# Swapping side chains in a minibinder against a Nonlabens protein

The target is the viral A-type inclusion protein from Nonlabens: MKKTLYLIAIALFTLIACKNDPTPEEVALQIQMESYDLLKSEAMKVHDEIMPKMGVLMELKGELVANENDNELSEIATAAENLKASHDAMMSWMQDYSEKFPYGEPTPETKEALDEKLPILEQEVKEIVQLKDRTMLAIENAQELLKK

The starting design is a 94-residue minibinder: SEKEEKFLKIVEEVTEDEKLKSELIGEYEKLVELSDEEAEKVLEMYKFKILEKEWEKLKEENGGDLEKAFDQNGKVLKFLNKKFKELFDIVKGN

Predicted complex (target, then binder):
């Protein structure tokens, strides 16, 4: 019977895992922490891409209203509303993100905290990425209308 | 006038950008003549042009630490909201 070999193999496995290598649970936690940091970095990167557009959103809206004509009233109104919506959504996102992820809070170090916070942070990143795309489209559409 | 002098002082507080400063100061008389709604739109445009410039400055001052710059930018926005309300009250108040 090879019962002694099983006991030796189990003991060697447990000793190696305890002393030298992280457990699968520790690896999963480290991946969650790294994902958290990457998502925060992505949120800040996308915010930085939109910030230079905030002044031009309001400027284009004003130009659309000032240059409207009877033939394009519906398109001009829609374009102006989309510029305003992008501007307002950016202000709302900045406030909401700051409340949920205050500066100076360390990356959570427990699975429980990360399981709670990661889905919320993923949603914040999804929202600002969608806002970037909407903002750039609103600007492009407004500029095309002003060329006519 | 005393109101215009107060306006100028607040403009000096909200931006160091000489072009934006000169433009906003030059808007004073127009802002007084505009309706409340139109004046608010003009002031809002300048507020966010200033916020753009402040964002670039904050990024540089923090060595590209965007999270720290973002936190400081939220405080700048709160400051600008307060000051631009004061500018609005000067041109449309009383």
């Amino acid at each position: 019977m090879k019962k002694t070999l099983y006991l030796i193999a189990i003991a060697l496995f447990t000793l190696i895992a305890c002393k030298n290598d992280p457990t699968p649970e520790e690896v999963a936690l480290q991946i969650q922490m790294e994902s958290y940091d990457l998502l925060k970095s992505e949120a800040m990167k996308v915010h930085d891409e939109i910030m230079p557009k905030m002044g031009v959103l309001m400027e284009l809206k004003g130009e659309l209203v000032a240059n409207e004509n009877d033939n394009e009233l519906s398109e001009i109104a829609t374009a102006a509303e989309n510029l305003k919506a992008s501007h307002d959504a950016m202000m709302s996102w900045m406030q909401d993100y700051s409340e949920k992820f205050p500066y100076g809070e360390p990356t959570p170090e427990t699975k429980e905290a990360l399981d709670e916070k990661l889905p919320i942070l993923e949603q914040e990143v999804k929202e600002i990425v969608q806002l970037k795309d909407r903002t750039m489209l609103a600007i492009e559409n407004a500029q095309e209308l002003l060329k006519k | 006038s005393e109101k215009e002098e107060k306006f100028l002082k607040i403009v000096e507080e909200v931006t160091e950008d000489e072009k934006l400063k000169s433009e906003l100061i030059g808007e004073y008389e127009k802002l007084v003549e505009l309706s409340d709604e139109e004046a608010e739109k003009v002031l809002e445009m300048y507020k966010f042009k200033i916020l753009e410039k402040e964002w670039e400055k904050l990024k540089e001052e923090n060595g590209g630490d965007l999270e720290k710059a973002f936190d400081q930018n939220g405080k700048v926005l709160k400051f600008l909201n307060k000051k631009f309300k004061e500018l609005f009250d000067i041109v449309k108040g009383n």

The target's site is mostly helical and rich in methionine, with charged residues such as Asp48 and Lys61 and a loop carrying Tyr103. The binder meets it with helices 3 and 4.

Every structure and effect here is computed, not measured. Each candidate makes one swap in the binder and is compared with the template, the best design so far.

## 1. K41D

Problem: Would K41D bind the target better or worse than the template?

Solution: Far better, by prediction. The binder's Lys41, on helix 3, holds a positive charge near the target's Lys61. Aspartate instead forms a salt bridge with that lysine and rests against target Met58. Nearby, binder Glu44 gains a hydrogen bond to target His87. Relief from charge repulsion probably explains much of the gain, and K41D enters the template.

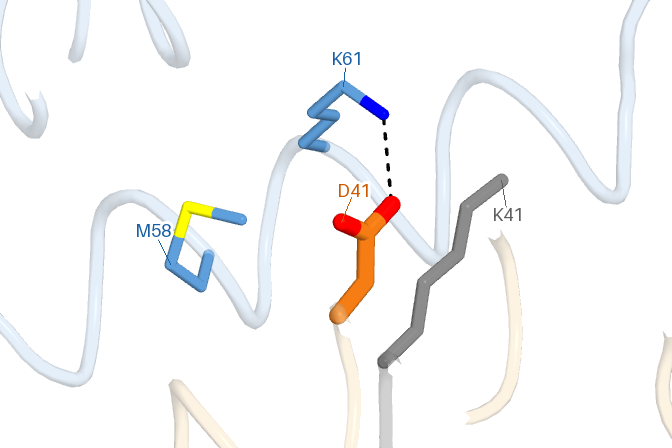
K41D is shown with the old side chain gray, the new one orange, and target Met58 and Lys61 blue. In every panel, a dashed line is a polar contact in that particular model; the text counts only contacts that most of the models share.

## 2. D71S

Problem: The budget covers only swaps that improve predicted binding. Does D71S qualify?

Solution: It doesn't; predicted binding is flat. Aspartate and serine at this helix 4 position both touch target Tyr103, so the charge seems dispensable. The template keeps Asp71.

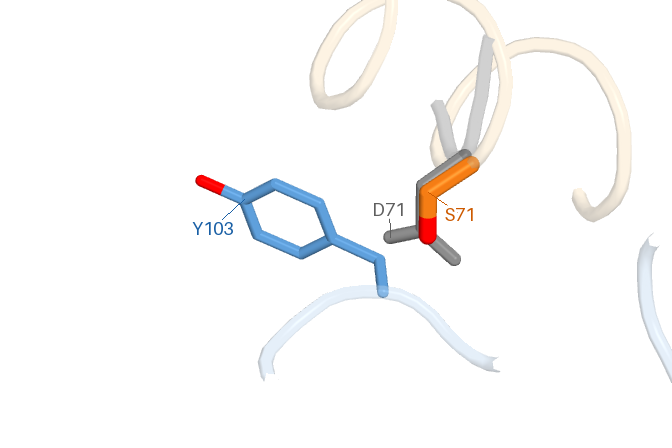
D71S is shown with target Tyr103.

## 3. E44L

Problem: Does E44L impair binding?

Solution: No, modelled binding is left intact, though no better. Leucine on helix 3 keeps glutamate's contacts with target Met58 and His87 but gives up the hydrogen bond to the histidine. Nonpolar packing may offset that loss. The template keeps Glu44.

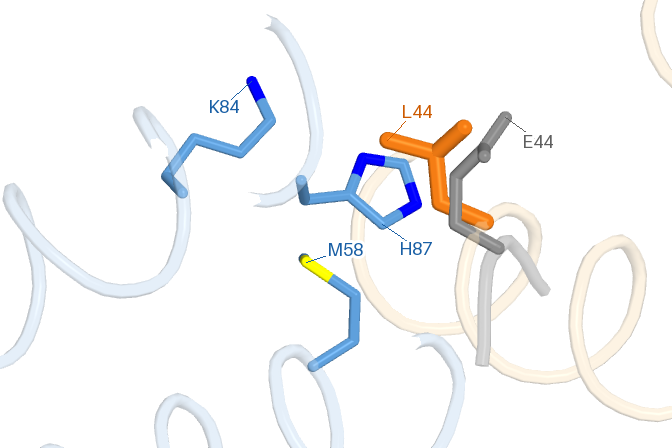
E44L is shown with target Met58, Lys84 and His87.

## 4. D41E

Problem: Is the D41E candidate a stronger binder than the template?

Solution: No, it is predicted to be about equivalent. Glutamate is one carbon longer, yet still touches target Met58 and pairs with Lys61, so either length appears to fit. The template keeps Asp41.

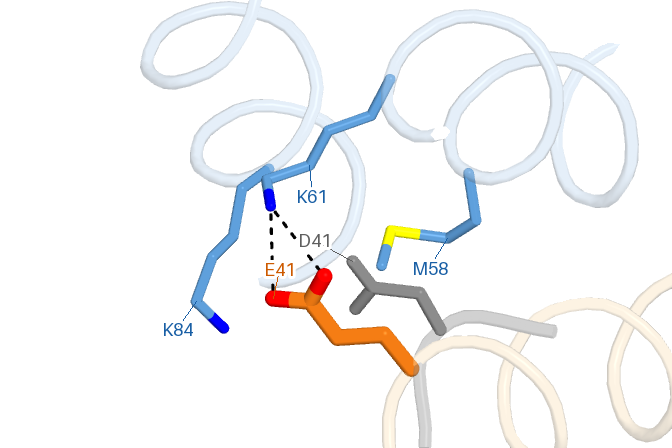
D41E is shown with target Met58, Lys61 and Lys84.

## 5. G74V

Problem: Does G74V leave the target more firmly bound?

Solution: Yes, more firmly in the prediction. The binder's Gly74, on helix 4, makes no consistent contact, whereas valine reaches target Met94 and Ser98. Glycine is flexible and tends to destabilize helices, so having a side chain at all may matter more than these particular contacts. G74V joins K41D in the template.

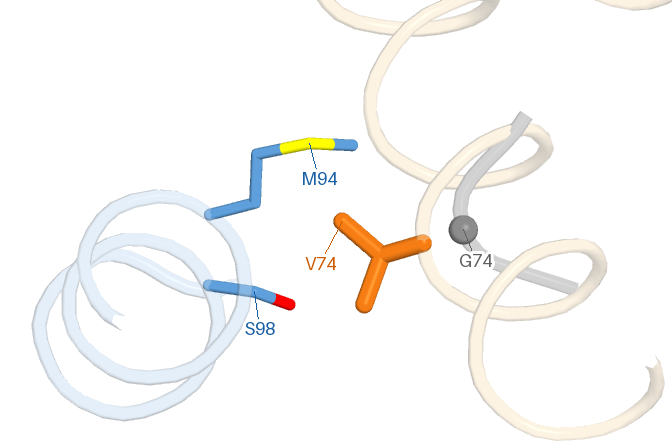
G74V is shown with target Met94 and Ser98.

## 6. E67D

Problem: Would E67D bind better or worse than the template?

Solution: Neither; computed binding is about the same. The shorter acid on helix 4 still touches target Tyr103 but no longer reaches Met44, which suggests that contact contributes little. The template keeps Glu67.

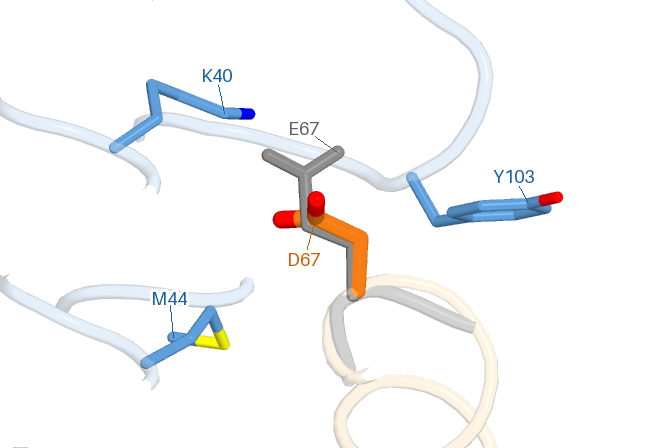
E67D is shown with target Lys40, Met44 and Tyr103.

## 7. F48A

Problem: If only gains in binding are worth paying for, does F48A qualify?

Solution: It qualifies; predicted binding goes up. The binder's Phe48, on helix 3, lies against target Met54, His87 and Met91, while alanine touches only Met54. However, binder Leu51 now reaches target Met91 and Met94, and binder Glu52 hydrogen-bonds to the backbone of target Gly55. The bulky ring may prop the surfaces apart, so that removing it lets its neighbors settle in. F48A is carried forward.

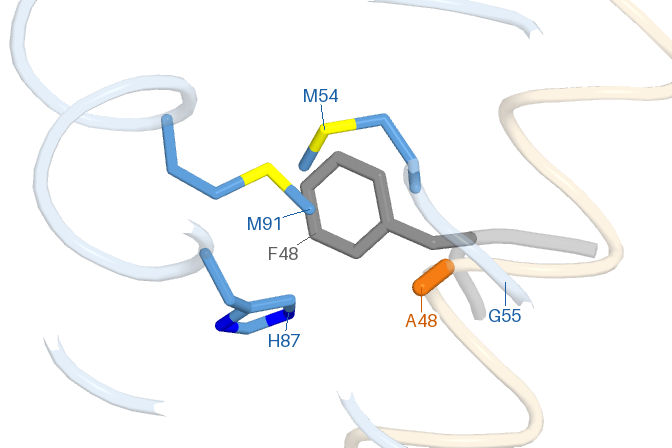
F48A is shown with target Met54, Gly55, His87 and Met91.

## 8. V74A

Problem: Does V74A weaken binding?

Solution: No, binding is expected to stay about level. Valine's packing against target Met94 and Ser98 gives way to a hydrogen bond from the alanine backbone to target Gln95. Alanine suits helices well, which fits the idea that replacing glycine is what counts. The template keeps Val74.

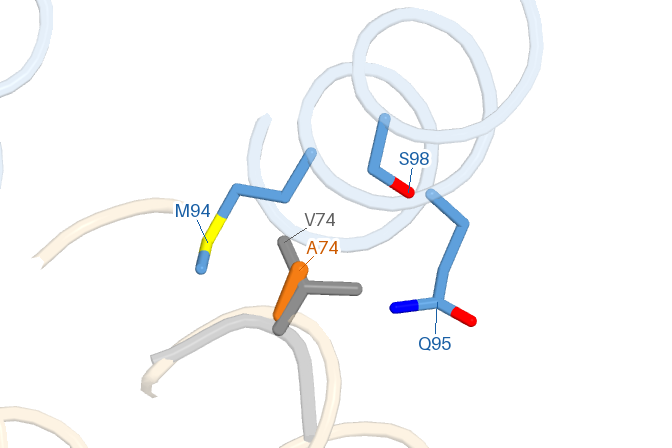
V74A is shown with target Met94, Gln95 and Ser98.

## 9. A48R

Problem: Is the A48R candidate a stronger binder than the template?

Solution: No, it is predicted to be far weaker. Arginine keeps alanine's contact with target Met54, reaches Met91 and hydrogen-bonds to His87. Yet binder Lys49 loses target Gly55, and binder Leu51 loses target Met94. As with phenylalanine, bulk probably hinders the neighbors, and a charge among methionines may add to the cost. The template keeps Ala48.

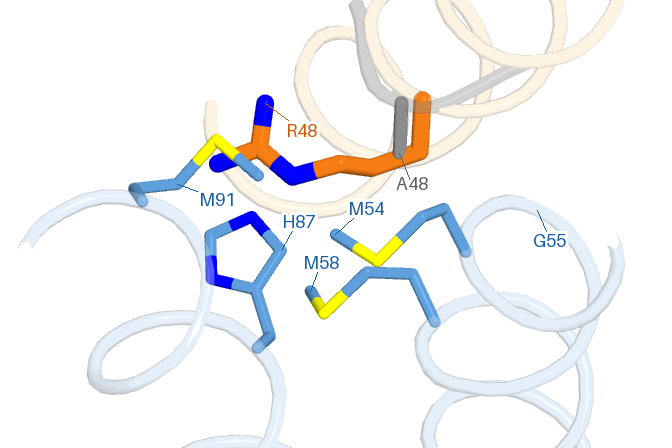
A48R is shown with target Met54, Gly55, Met58, His87 and Met91.

## 10. N81E

Problem: Does the N81E candidate hold the target more firmly than the template does?

Solution: No, about as firmly, as modelled. The binder's Asn81, on helix 4, only grazes target Gln95, while glutamate hydrogen-bonds to it. Such a bond may earn little because water competes for both partners. The template keeps Asn81.

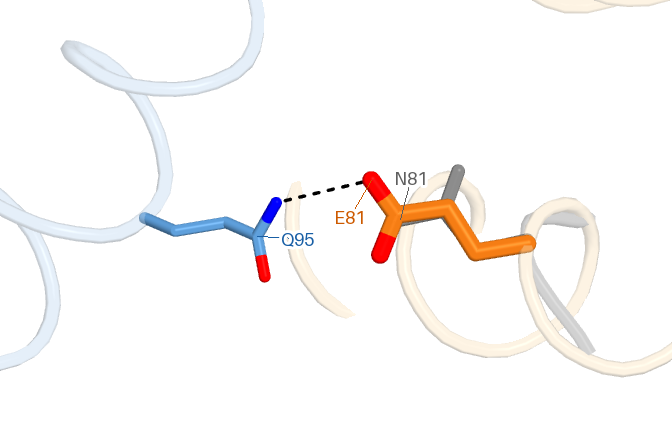
N81E is shown with target Gln95.

## 11. E52F

Problem: Would the E52F candidate bind the target better or worse than the template?

Solution: Neither; predicted binding is about the same. The binder's Glu52, on helix 3, touches target Pro52 and hydrogen-bonds to the Gly55 backbone. Phenylalanine keeps the proline contact and trades the bond for packing against target Met51. Elsewhere, binder Glu67 loses its salt bridge to target Lys40. Gains and losses seem to cancel, and the template keeps Glu52.

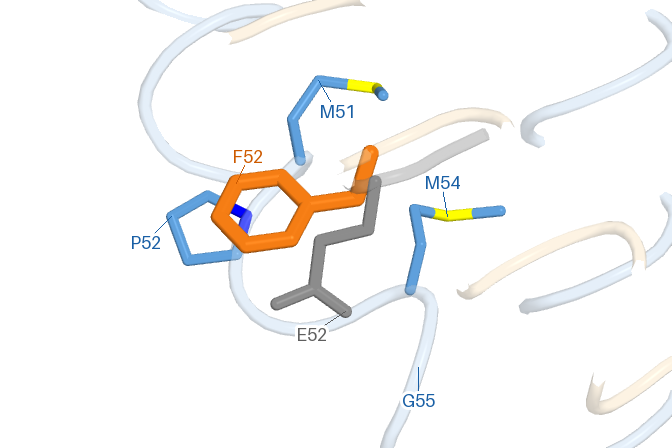
E52F is shown with target Met51, Pro52, Met54 and Gly55.

## 12. K68M

Problem: Does K68M earn a place in a budget reserved for better binders?

Solution: It doesn't; computed binding is flat. Lysine and methionine on helix 4 both lean on target Tyr103, plausibly because each offers the ring a long, flexible chain. The template keeps Lys68.

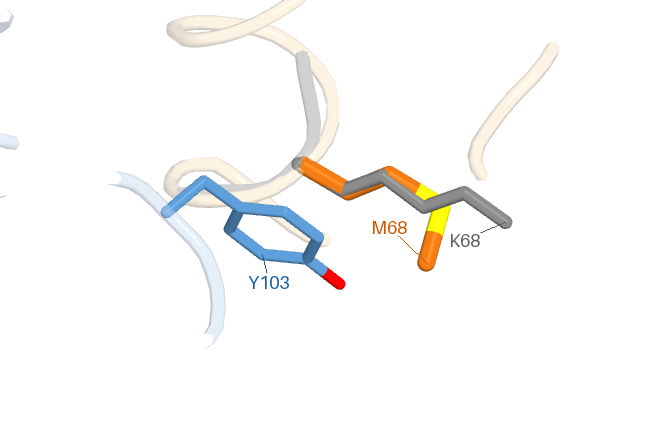
K68M is shown with target Tyr103.

## 13. E52Y

Problem: Does E52Y impair binding?

Solution: No, predicted binding is essentially unchanged. Like phenylalanine, tyrosine lies against target Met51 and Pro52 and gives up glutamate's bond to the Gly55 backbone. Binder Lys49 now hydrogen-bonds to that glycine, perhaps compensating. The template keeps Glu52.

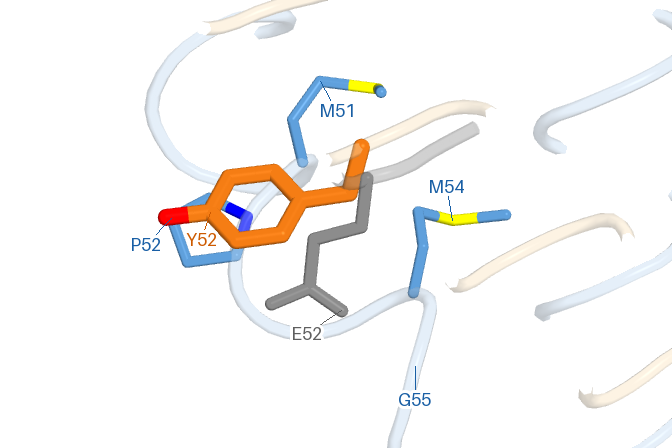
E52Y is shown with target Met51, Pro52, Met54 and Gly55.

## 14. D41N

Problem: Is the D41N candidate a stronger binder than the template?

Solution: No, a roughly equivalent one in the prediction. Neutral asparagine replaces the salt bridge to target Lys61 with a hydrogen bond and lets go of Met58. This suggests that K41D owes more to removing a positive charge than to adding a negative one. The template keeps Asp41.

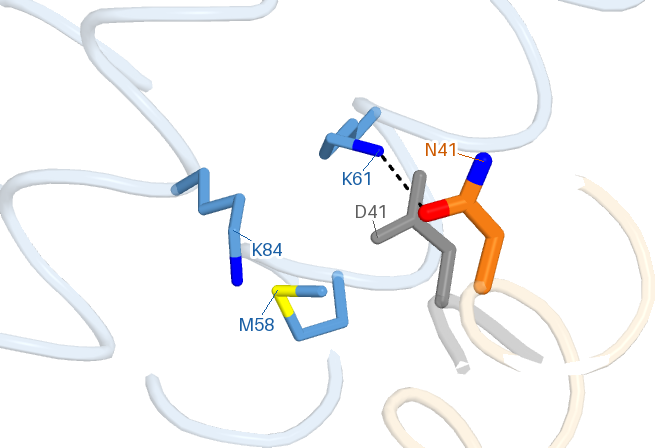
D41N is shown with target Met58, Lys61 and Lys84.

## 15. E44L

Problem: With G74V and F48A now in the template, does E44L leave the target more firmly bound?

Solution: No, the modelled grip is about as firm. The binder's Glu44 now touches only target His87, without a hydrogen bond. Leucine adds target Met58, while binder Lys49 slips off target Gly55, apparently an even trade. The template keeps Glu44.

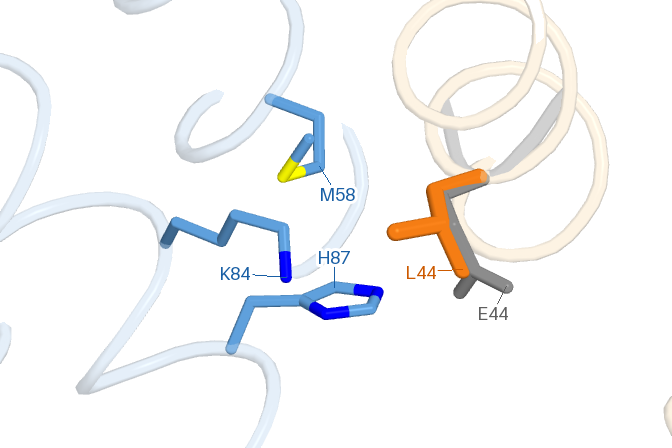
E44L is shown with target Met58, Lys84 and His87.

## 16. D65W

Problem: Would D65W bind better or worse than the template?

Solution: Neither; expected binding is about the same. Asp65, in a binder loop, hardly reaches target Tyr103, whereas tryptophan rests against it. Binder Asn73 also loses target Met94, though the contacts do not clearly explain why the larger side chain earns nothing. The template keeps Asp65.

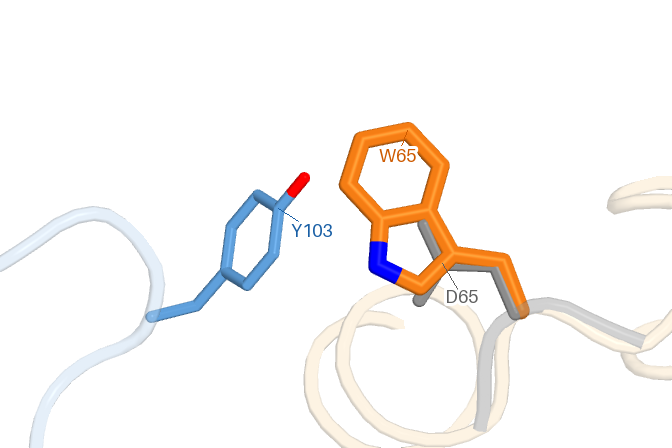
D65W is shown with target Tyr103.

## What the target wants

The best design carries K41D/F48A/G74V and is predicted to bind far better than the start, with a confidently modelled interface.

Its sequence is: SEKEEKFLKIVEEVTEDEKLKSELIGEYEKLVELSDEEAEDVLEMYKAKILEKEWEKLKEENGGDLEKAFDQNVKVLKFLNKKFKELFDIVKGN

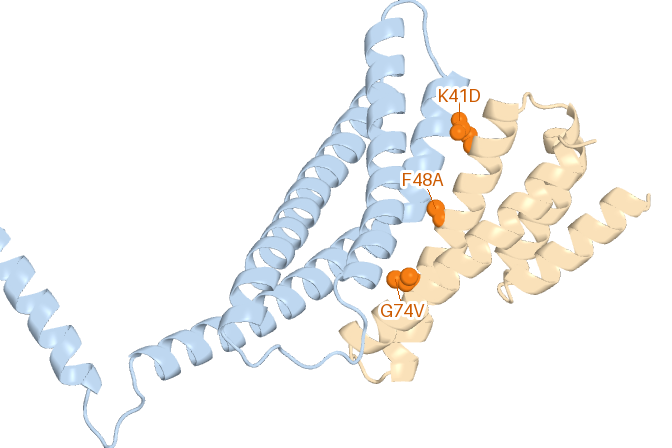
The final complex shows the target in pale blue and the binder in pale orange, with the side chains changed by K41D/F48A/G74V as orange spheres.

The predictions favor a nonpolar face laid across the target's methionines. Binder Met45 and Leu51 supply it from helix 3, and Leu66, Phe70 and Leu77 from helix 4, with Phe70 also meeting target Trp93 and Tyr97. Binder Trp55 hydrogen-bonds to target Asp48, and binder Lys59 forms a salt bridge with the same acid. None of these positions is swapped, so their importance is inferred from contacts alone.

Among the binder positions tested, the predictions favor aspartate, glutamate or asparagine at 41, opposite target Lys61; a small side chain such as alanine at 48; and valine or alanine at 74. They disfavor lysine at 41, glycine at 74, and bulk at 48, especially arginine. The swaps at 44, 52, 65, 67, 68, 71 and 81 make little predicted difference, even when they add a ring or a hydrogen bond. This target appears to reward relief from repulsion, crowding and excess flexibility more than it rewards extra contacts.